The target was the transcription antitermination factor NusG from Bacteroidales.

Target sequence: MDKGGKALKEKWYVLYTAPRAEKQVCERLKEQEVECWLPLHRSPRVWSDRVKLVDIPLFPSYLFVRTNEHHIHTLLRQQGVSRVIYYNGKPATIRQKEIDAIEEFLEQASEHPLLPGDEVEILCGAMKNVSGKVKKIKKKYLLLYLEPLGATVCVKLNDVAPVKRLR

Starting binder sequence: EEEDEEEEERRAILRILLRRIMPAFAGRNPAKIEKAFNKFLERVAPDDAEFREEMRRIFREFIEKAKKRQ

Predicted structure:
């Protein structure tokens, strides 16, 4: 009998974790040599006197693991793992192509916090497509120096994007 | 026909995942996120324009609802 033709194929599965246990479960599984992926995004959190960046799971309570069909169910014994995500009566699977695309999307959708000195482009309004250098950052707006105009303007934080061309 | 069922399953799982990430982008500039989202759709479903259009519509509806809560 050719056991090579019957070897269990590795696929990406999704574990559902207890709330806020995603990072701990991910690290524990990595220590056990289990390939896993926990995509995070940086989210600004506004406190009364400051803005702080926190890394939050992109898919709350979801942790992606690459393993075979037999092994995935044994992971339910891990502390903080509640269940395997199912679709149509079987464990849901995700292809590597889709994992890679989500990672690319997160990179393109993610932003660094803006800092004084950063170059940004205005996205809407009369100044659309004009670039400027950040001079000061407030809670809902920022001051931009617009080199083509030699002037400083006030724009909303949501109306600009970083310029990331030749870095 | 079996490949068609796998593609339909893949699209169904993608719908679940994409709906789960949309709250992470509430309050962000929709023009920037939409551009990245369109590139994502072209990469995961290049041959399924109907799926891409469906997901773009759902994304825009979510963004409109998020703006209305303001």
């Amino acid at each position: 009998m050719d056991k090579g033709g019957k070897a269990l194929k590795e696929k990406w599965y999704v574990l559902y974790t207890a709330p806020r246990a995603e990072k701990q479960v991910c690290e524990r599984l990595k220590e056990q040599e289990v390939e896993c992926w926990l995509p995070l995004h940086r989210s600004p959190r506004v406190w009364s006197d400051r803005v702080k960046l926190v890394d939050i799971p992109l898919f709350p309570s979801y942790l992606f693991v690459r393993t075979n069909e037999h092994h995935i169910h044994t992971l339910l014994r891990q502390q903080g793992v509640s269940r395997v995500i199912y679709y149509n009566g079987k464990p849901a699977t995700i292809r590597q192509k889709e994992i890679d695309a989500i990672e690319e999307f997160l990179e393109q959708a993610s932003e660094h916090p803006l800092l004084p000195g950063d170059e940004v482009e205005i996205l809407c309004g009369a100044m659309k497509n004009v670039s400027g250098k950040v001079k000061k950052i407030k809670k809902k707006y920022l001051l931009l120096y617009l080199e083509p105009l030699g002037a400083t303007v006030c724009v909303k934080l949501n109306d600009v994007a970083p310029v990331k061309r030749l870095r | 026909e079996e490949e068609d069922e796998e593609e339909e399953e893949r699209r169904a799982i993608l719908r679940i995942l994409l709906r789960r990430i949309m709250p992470a982008f509430a309050g962000r500039n929709p023009a920037k996120i939409e551009k990245a989202f369109n590139k994502f759709l072209e990469r995961v479903a290049p041959d399924d324009a109907e799926f891409r259009e469906e997901m773009r519509r759902i994304f825009r509806e979510f963004i409109e609802k998020a703006k209305k809560r303001q």

All structures and effects were computed, not measured, with each effect obtained by comparing predicted interfaces.

The first mutant changed binder Glu6 to Arg and Ile16 to Met. Glu6 had no stable target contact, and Ile16 only grazed the target's Tyr62 and Tyr87. In short, the predicted result was no change in binding. Arg6 remained unengaged, while Met16 lay against the target's Tyr62 and Ile85. Binder Ile13 lost contact with target Tyr87, which may have offset any gain.

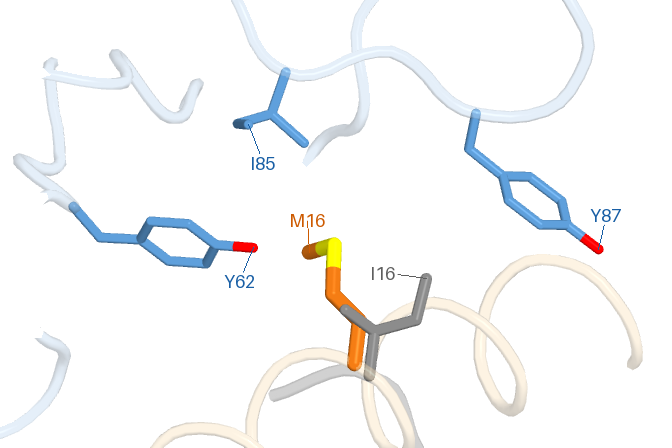
Binder Ile16 to Met near target Tyr62, Ile85 and Tyr87, with the old side chain gray, the new one orange and target residues blue. Throughout, dashed lines are the polar contacts of just the one model drawn; the text follows the consensus of the predictions, so the two can differ.

The next mutant changed binder Ile13 to Val, Arg28 to Tyr and Lys39 to Asn. On the target, Ile13 had touched Tyr87 and Ala92, Arg28 had hydrogen-bonded to the backbone of Arg42 and Ala109, and Lys39 had skirted Gln108. Relative to the parent sequence, the mutations did not alter the predicted association. Val13 kept the same partners, Tyr28 hydrogen-bonded to target His41, and Asn39 did so to target Gln108, apparently trading one set of polar contacts for another.

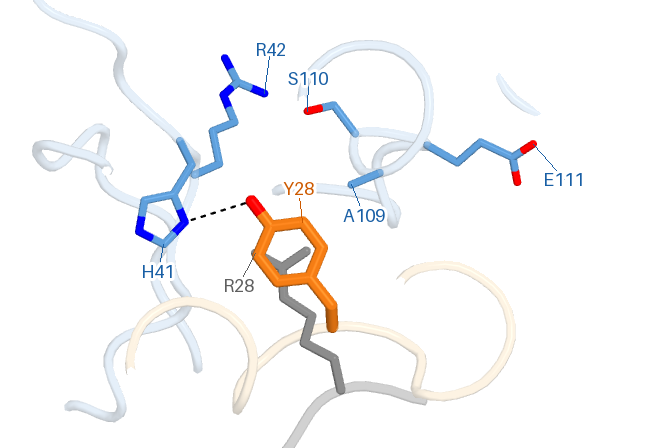
Binder Arg28 to Tyr near target His41, Arg42 and Ala109.

Binder Arg10 to His was then paired with Lys32 to His. Arg10 had formed a salt bridge with target Glu98 while lying near the like-charged target Arg95, and Lys32 had bridged to target Glu111. When these mutations were introduced, modelled binding was essentially unchanged. His10 rested against target Arg95, and His32 hydrogen-bonded to the backbone of target Gln108. Relief of charge repulsion and the new bond may have balanced the lost salt bridges.

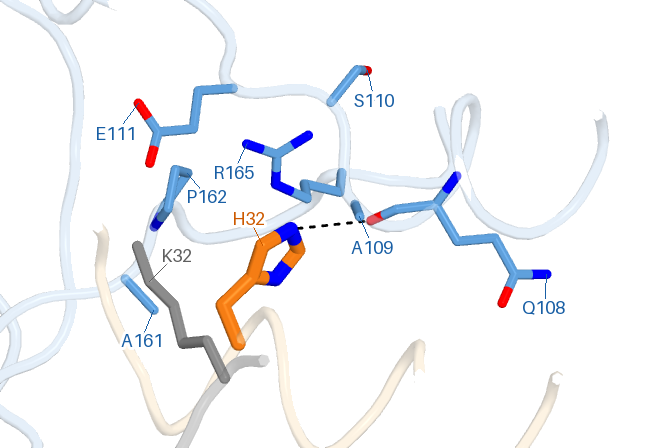
Binder Lys32 to His near target Gln108, Ala109 and Glu111.

Another mutant changed binder Glu9 to Met, Ala24 to Gln and Ile58 to Met. Glu9 had touched target Tyr87 and paired with target Lys90, Ala24 had touched target His41, and Ile58 had no stable target contact. The outcome, in brief, was better predicted binding, and this mutant became the parent sequence. Met9 spread across the target's Tyr87, Ala92 and Thr93, a surface suited to a flexible nonpolar chain. Gln24 hydrogen-bonded to target His41 and reached target Leu58, while Met58 stayed off the interface. Positions 9 and 24 were thus the plausible contributors, although their effects were not separated.

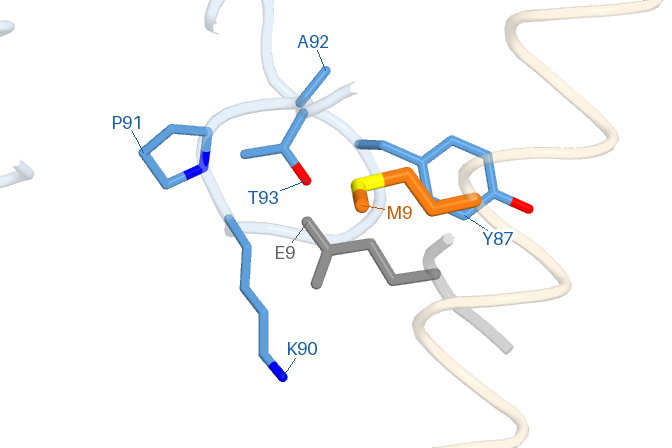
Binder Glu9 to Met near target Tyr87, Lys90, Ala92 and Thr93.

Binder Met9 to Glu was combined with Arg20 to Ser and Ala36 to Val. On the target, Met9 had covered Tyr87, Ala92 and Thr93, Arg20 had lain against Phe59 and Tyr62 and bonded to the Pro60 backbone, and Ala36 had touched Phe105 and Gln108. Compared with the parent sequence, the predicted association was greatly weakened. Glu9 added hydrogen bonds to target Thr93, Ser20 retained only target Tyr62, and Val36 kept the same partners. Placing a charge against a largely nonpolar patch while shortening residue 20 may have been costly.

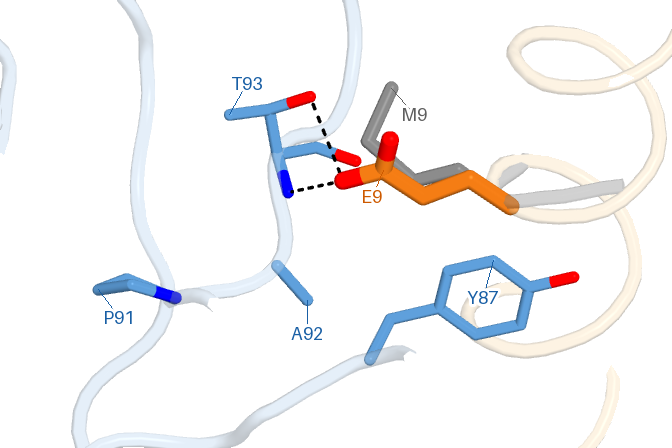
Binder Met9 to Glu near target Tyr87, Ala92 and Thr93, with the old binder laid onto the new pose.

The following mutant changed binder Glu7 to Arg, Ile21 to Met and Ala36 to Val. On the target, Glu7 had formed a salt bridge with Arg95, Ile21 had contacted Leu58, Phe59 and Phe105, and Ala36 had contacted Phe105 and Gln108. With these mutations in place, computed binding stayed about the same. Arg7 made no stable contact, suggesting that the salt bridge was dispensable. Met21 and Val36 preserved the existing contacts, consistent with both sites accepting another nonpolar side chain.

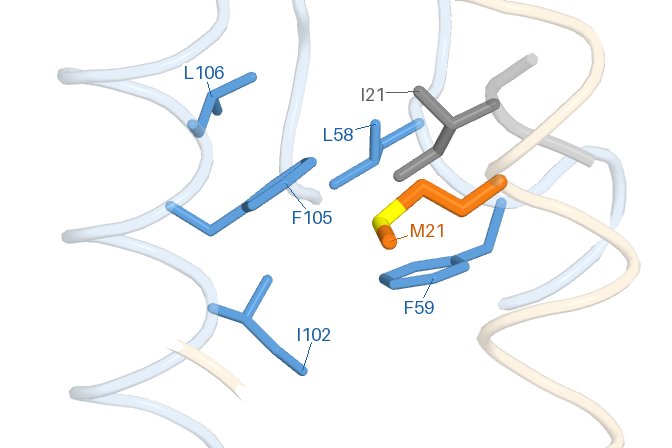
Binder Ile21 to Met near target Leu58, Phe59 and Phe105.

Binder Ile13 to Gln, Leu17 to Tyr and Lys32 to Val were tested together. Ile13 had touched target Ala92, Leu17 had nestled among the target's Phe59, Tyr62 and Phe64, and Lys32 had bonded to the backbone of target Ser110. The short answer was far worse predicted binding. The complex could not be modelled reliably, so new contacts could not be assigned. Tyrosine may have crowded the aromatic pocket and glutamine may have suited its nonpolar edge poorly, but no single mutation could be blamed.

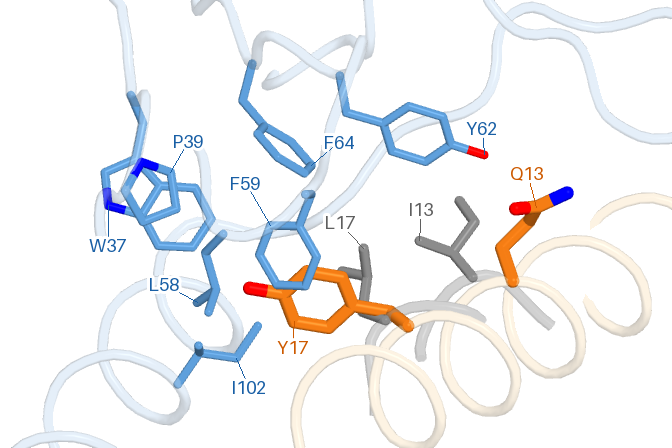
Binder Leu17 to Tyr and Ile13 to Gln near target Phe59, Tyr62 and Phe64, with the mutant laid onto the earlier design's pose.

Binder Met9 to Glu and Ala36 to Val were next introduced with Arg20 intact. Met9 had spanned the target's Tyr87, Ala92 and Thr93, and Ala36 had faced its Phe105 and Gln108. Relative to the parent sequence, the pair weakened the predicted association. Glu9 touched only target Tyr87, whereas Val36 added target Ala109. Since Val36 had been tolerated in another combination, loss of the methionine was the likelier cause. The milder decline suggested that Ser20 had added to the earlier penalty.

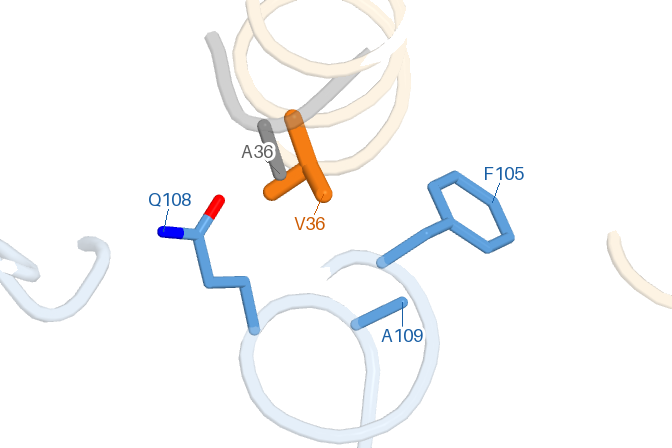
Binder Ala36 to Val near target Phe105, Gln108 and Ala109.

A further mutant paired binder Arg28 to Lys with Ala36 to Val. Arg28 had bonded to the backbone of target Ala109, and Ala36 had touched target Phe105 and Gln108. When both mutations were made, expected binding was essentially unaffected. Lys28 lay against target Glu111 instead, and Val36 kept the same neighbors. The loop's backbone bond therefore seemed replaceable, and the tolerance of Val36 again implicated position 9 in the preceding decline.

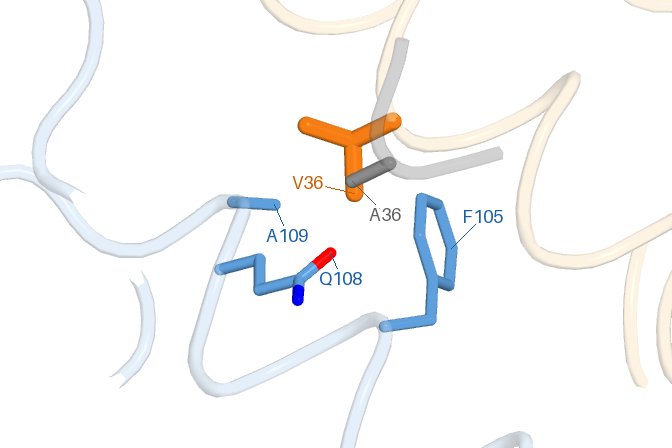
Binder Ala36 to Val beside target Phe105, Gln108 and Ala109.

Binder Lys32 to Leu was tested with Lys35 to Met. Lys32 had hydrogen-bonded to the backbone of target Ser110, while Lys35 had no persistent partner. In brief, binding was predicted to be worse. Leu32 only brushed the target's Gln108, Ala109 and Glu111, and Met35 remained unengaged. This edge of the site may have preferred a hydrogen-bonding residue at position 32, as lysine and histidine both were, though removing positive charge near the target's glutamates could also have mattered.

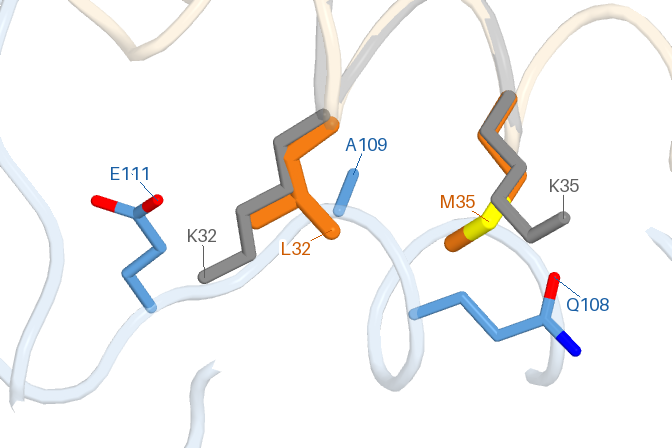
Binder Lys32 to Leu and Lys35 to Met near target Gln108, Ala109 and Glu111, with the old binder laid onto the new pose.

The next mutant changed binder Leu17 to Val and Arg28 to His. On the target, Leu17 had contacted Phe59, Tyr62 and Phe64, and Arg28 had bonded to the Ala109 backbone. Against the parent sequence, the modelled association was weakened. Val17 reached only target Phe59, His28 rested on target Glu111, and binder Arg20 lost its bond to target Pro60. Because position 28 had accepted other residues, the likelier explanation was that valine underfilled the aromatic pocket.

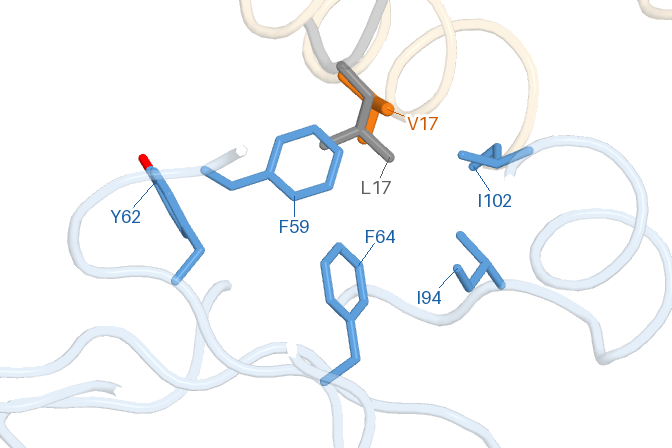
Binder Leu17 to Val near target Phe59, Tyr62 and Phe64.

Binder Ile13 to Thr, Arg20 to Gln and Ala31 to Leu followed. On the target, Ile13 had touched Ala92, Arg20 had engaged Phe59, Tyr62 and the Pro60 backbone, and Ala31 had touched Leu123. Once these mutations were introduced, predicted binding was reduced. Thr13 bonded to the backbone of target Thr93, Gln20 bonded to target Tyr62 but left Phe59 and Pro60, and Leu31 had no stable contact. The new hydrogen bonds may not have repaid the cost of stripping water from polar groups, but the individual effects were unresolved.

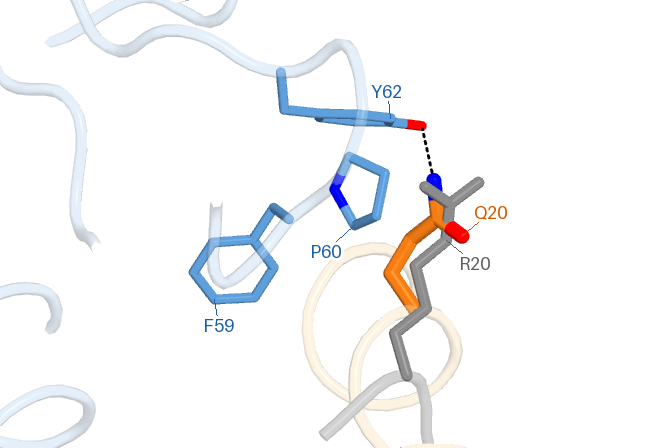
Binder Arg20 to Gln near target Phe59, Pro60 and Tyr62.

Binder Lys39 to Asn was then paired with Phe40 to Tyr. Lys39 had formed a salt bridge with target Glu104, and Phe40 had sat against the target's Ala101, Ile102 and Phe105. Put briefly, the prediction was much worse binding. Asn39 bonded to target Gln108, and Tyr40 kept the same neighbors, so the contacts alone did not explain so large a drop. Asn39 had been tolerated in the starting design, which pointed tentatively to the tyrosine hydroxyl being ill suited to this nonpolar helix face.

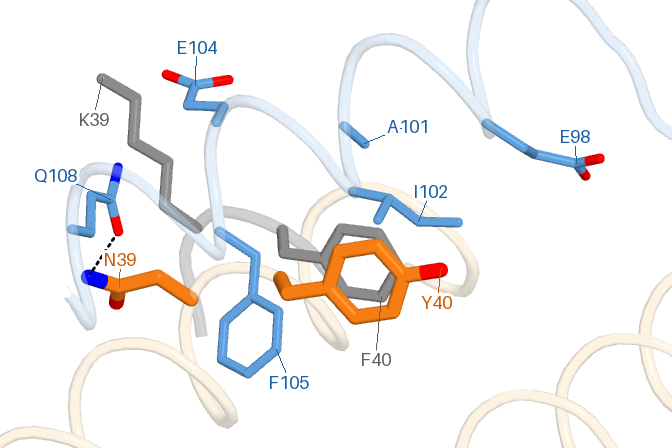
Binder Phe40 to Tyr and Lys39 to Asn near target Ala101, Ile102, Glu104, Phe105 and Gln108.

Another mutant changed binder Ile21 to Met and Arg43 to Lys. On the target, Ile21 had contacted Leu58, Phe59 and Phe105, while Arg43 had touched Asp100 and Ala101 and paired with Glu104. Relative to the parent sequence, the mutations strengthened the predicted association, and both were carried forward. Met21 kept the same partners, and Lys43 retained the salt bridge while also lying along target Glu104. Binder Arg20, Phe25 and Arg28 gained contacts with target Pro60, Leu58 and His41, respectively, suggesting a closer overall fit. Met21 had appeared earlier without a net gain, but neither mutation was tested alone.

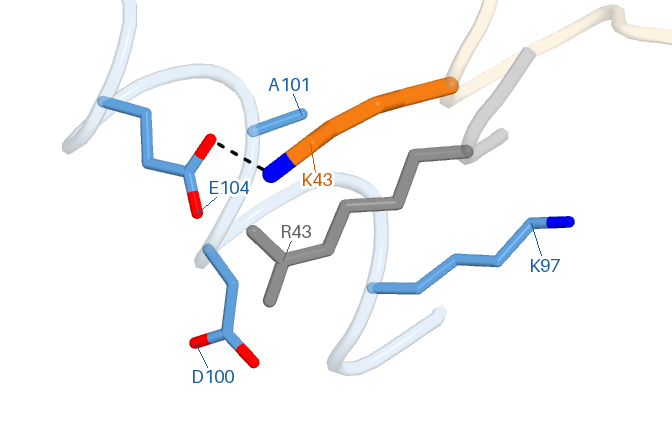
Binder Arg43 to Lys near target Asp100, Ala101 and Glu104.

In this new parent sequence, binder Arg20 to Ser was combined with Arg28 to Lys. Arg20 had engaged the target's Phe59, Pro60 and Tyr62, and Arg28 had bonded to its His41 and Arg42 backbone. When the mutations were introduced, computed binding was left essentially unchanged. Both new side chains made only glancing contacts and lost the hydrogen bonds. The contacts did not explain this tolerance, although the nonpolar core may have sufficed in this background.

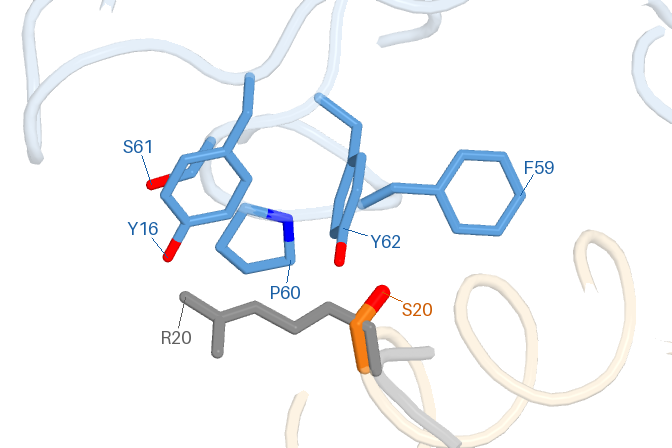
Binder Arg20 to Ser near target Phe59, Pro60 and Tyr62.

Binder Arg20 to Ser was also paired with Ala36 to Val. Arg20 had lain over the target's Phe59, Pro60 and Tyr62, and Ala36 against its Phe105, Gln108 and Ala109. The short version was no predicted change in binding. Ser20 again only skimmed the target, and Val36 preserved the contacts of alanine. The same pair had accompanied a large loss alongside Glu9 in the previous parent sequence, so the value of Arg20 probably depended on the rest of the interface.

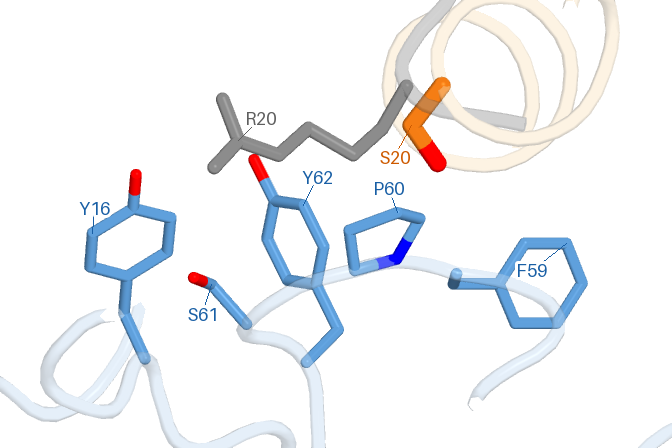
Binder Arg20 to Ser beside target Phe59, Pro60 and Tyr62.

The next mutant changed binder Glu8 to Leu and Arg57 to Gln. Glu8 had only grazed target Tyr87, and Arg57 had no stable target contact. Compared with the parent sequence, the modelled association was unaltered. Leu8 was equally marginal and Gln57 remained unengaged, suggesting that added hydrophobicity offered little where a side chain could not properly reach the target.

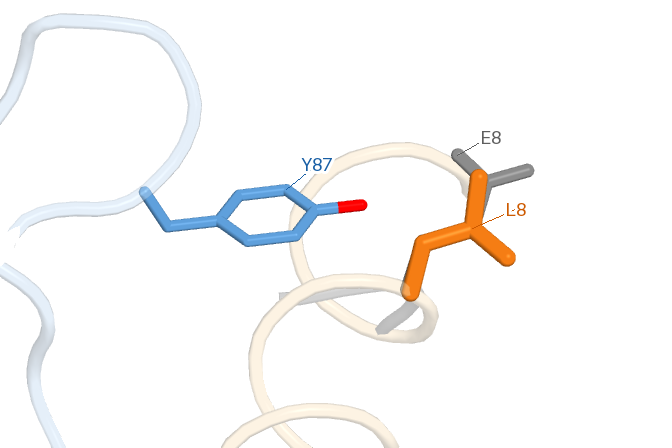
Binder Glu8 to Leu near target Tyr87.

Binder Ile16 to Pro was tested with Ile63 to Val. Ile16 had touched target Tyr62, while Ile63 lay off the interface. With both introduced, predicted binding remained about the same. Pro16 drew back from target Tyr62, and binder Arg20 lost its packing against target Phe59 and Pro60. Position 16 thus seemed peripheral, although proline generally destabilizes helices and this result did not establish that folding was unaffected.

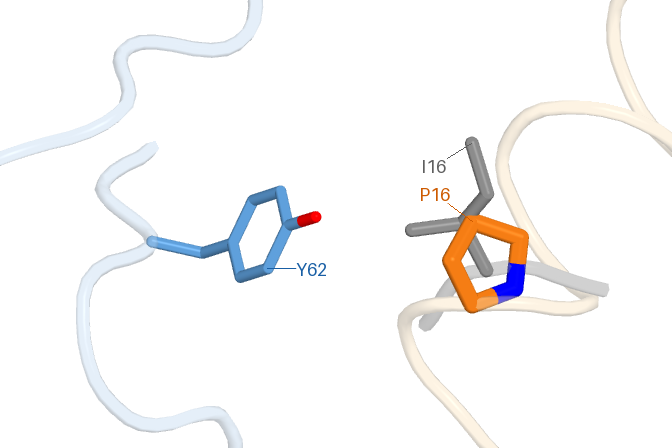
Binder Ile16 to Pro near target Tyr62.

The best design overall carried Glu9 to Met, Ile21 to Met, Ala24 to Gln, Arg43 to Lys and Ile58 to Met. It was predicted to bind better than the starting design, and its interface was modelled with confidence.

Final binder sequence: EEEDEEEEMRRAILRILLRRMMPQFAGRNPAKIEKAFNKFLEKVAPDDAEFREEMRRMFREFIEKAKKRQ

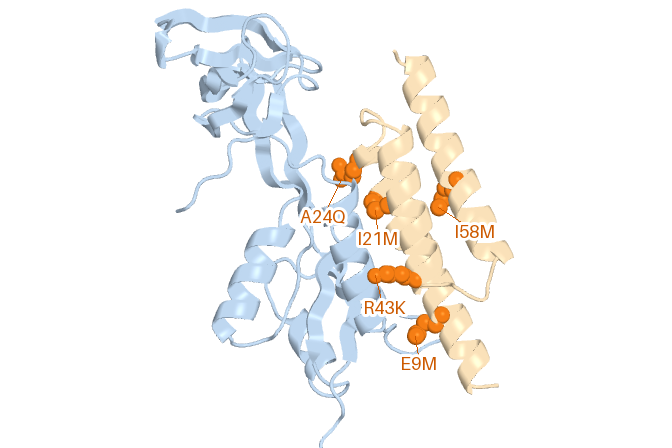
The whole final complex, with the target pale blue, the binder pale orange and side chains that differ from the start shown as orange spheres.

Taken together, the predictions favored a nonpolar core formed by the binder's first two helices. Binder Leu17 fitted the target's Phe59, Tyr62 and Phe64, and Met21 lay against its Leu58, Phe59 and Phe105. Binder Phe25, Phe37 and Phe40 gathered around target Phe105, although Phe25 and Phe37 were never varied. The models also favored methionine at binder position 9 over target Tyr87, Ala92 and Thr93, and accepted isoleucine or valine at 13 and alanine or valine at 36.

At the rim, the predictions favored polar binder residues: glutamine at 24 for target His41, a hydrogen-bonding side chain at 32, and lysine at 43 for target Glu104. Binder position 28 was permissive, while arginine remained the safer choice at 20. Mutants with Glu9 restored, a polar residue at 13, valine or tyrosine at 17, an aliphatic residue at 32, or tyrosine at 40 were all predicted to bind less well, though each of these changes was tested only in combination with others.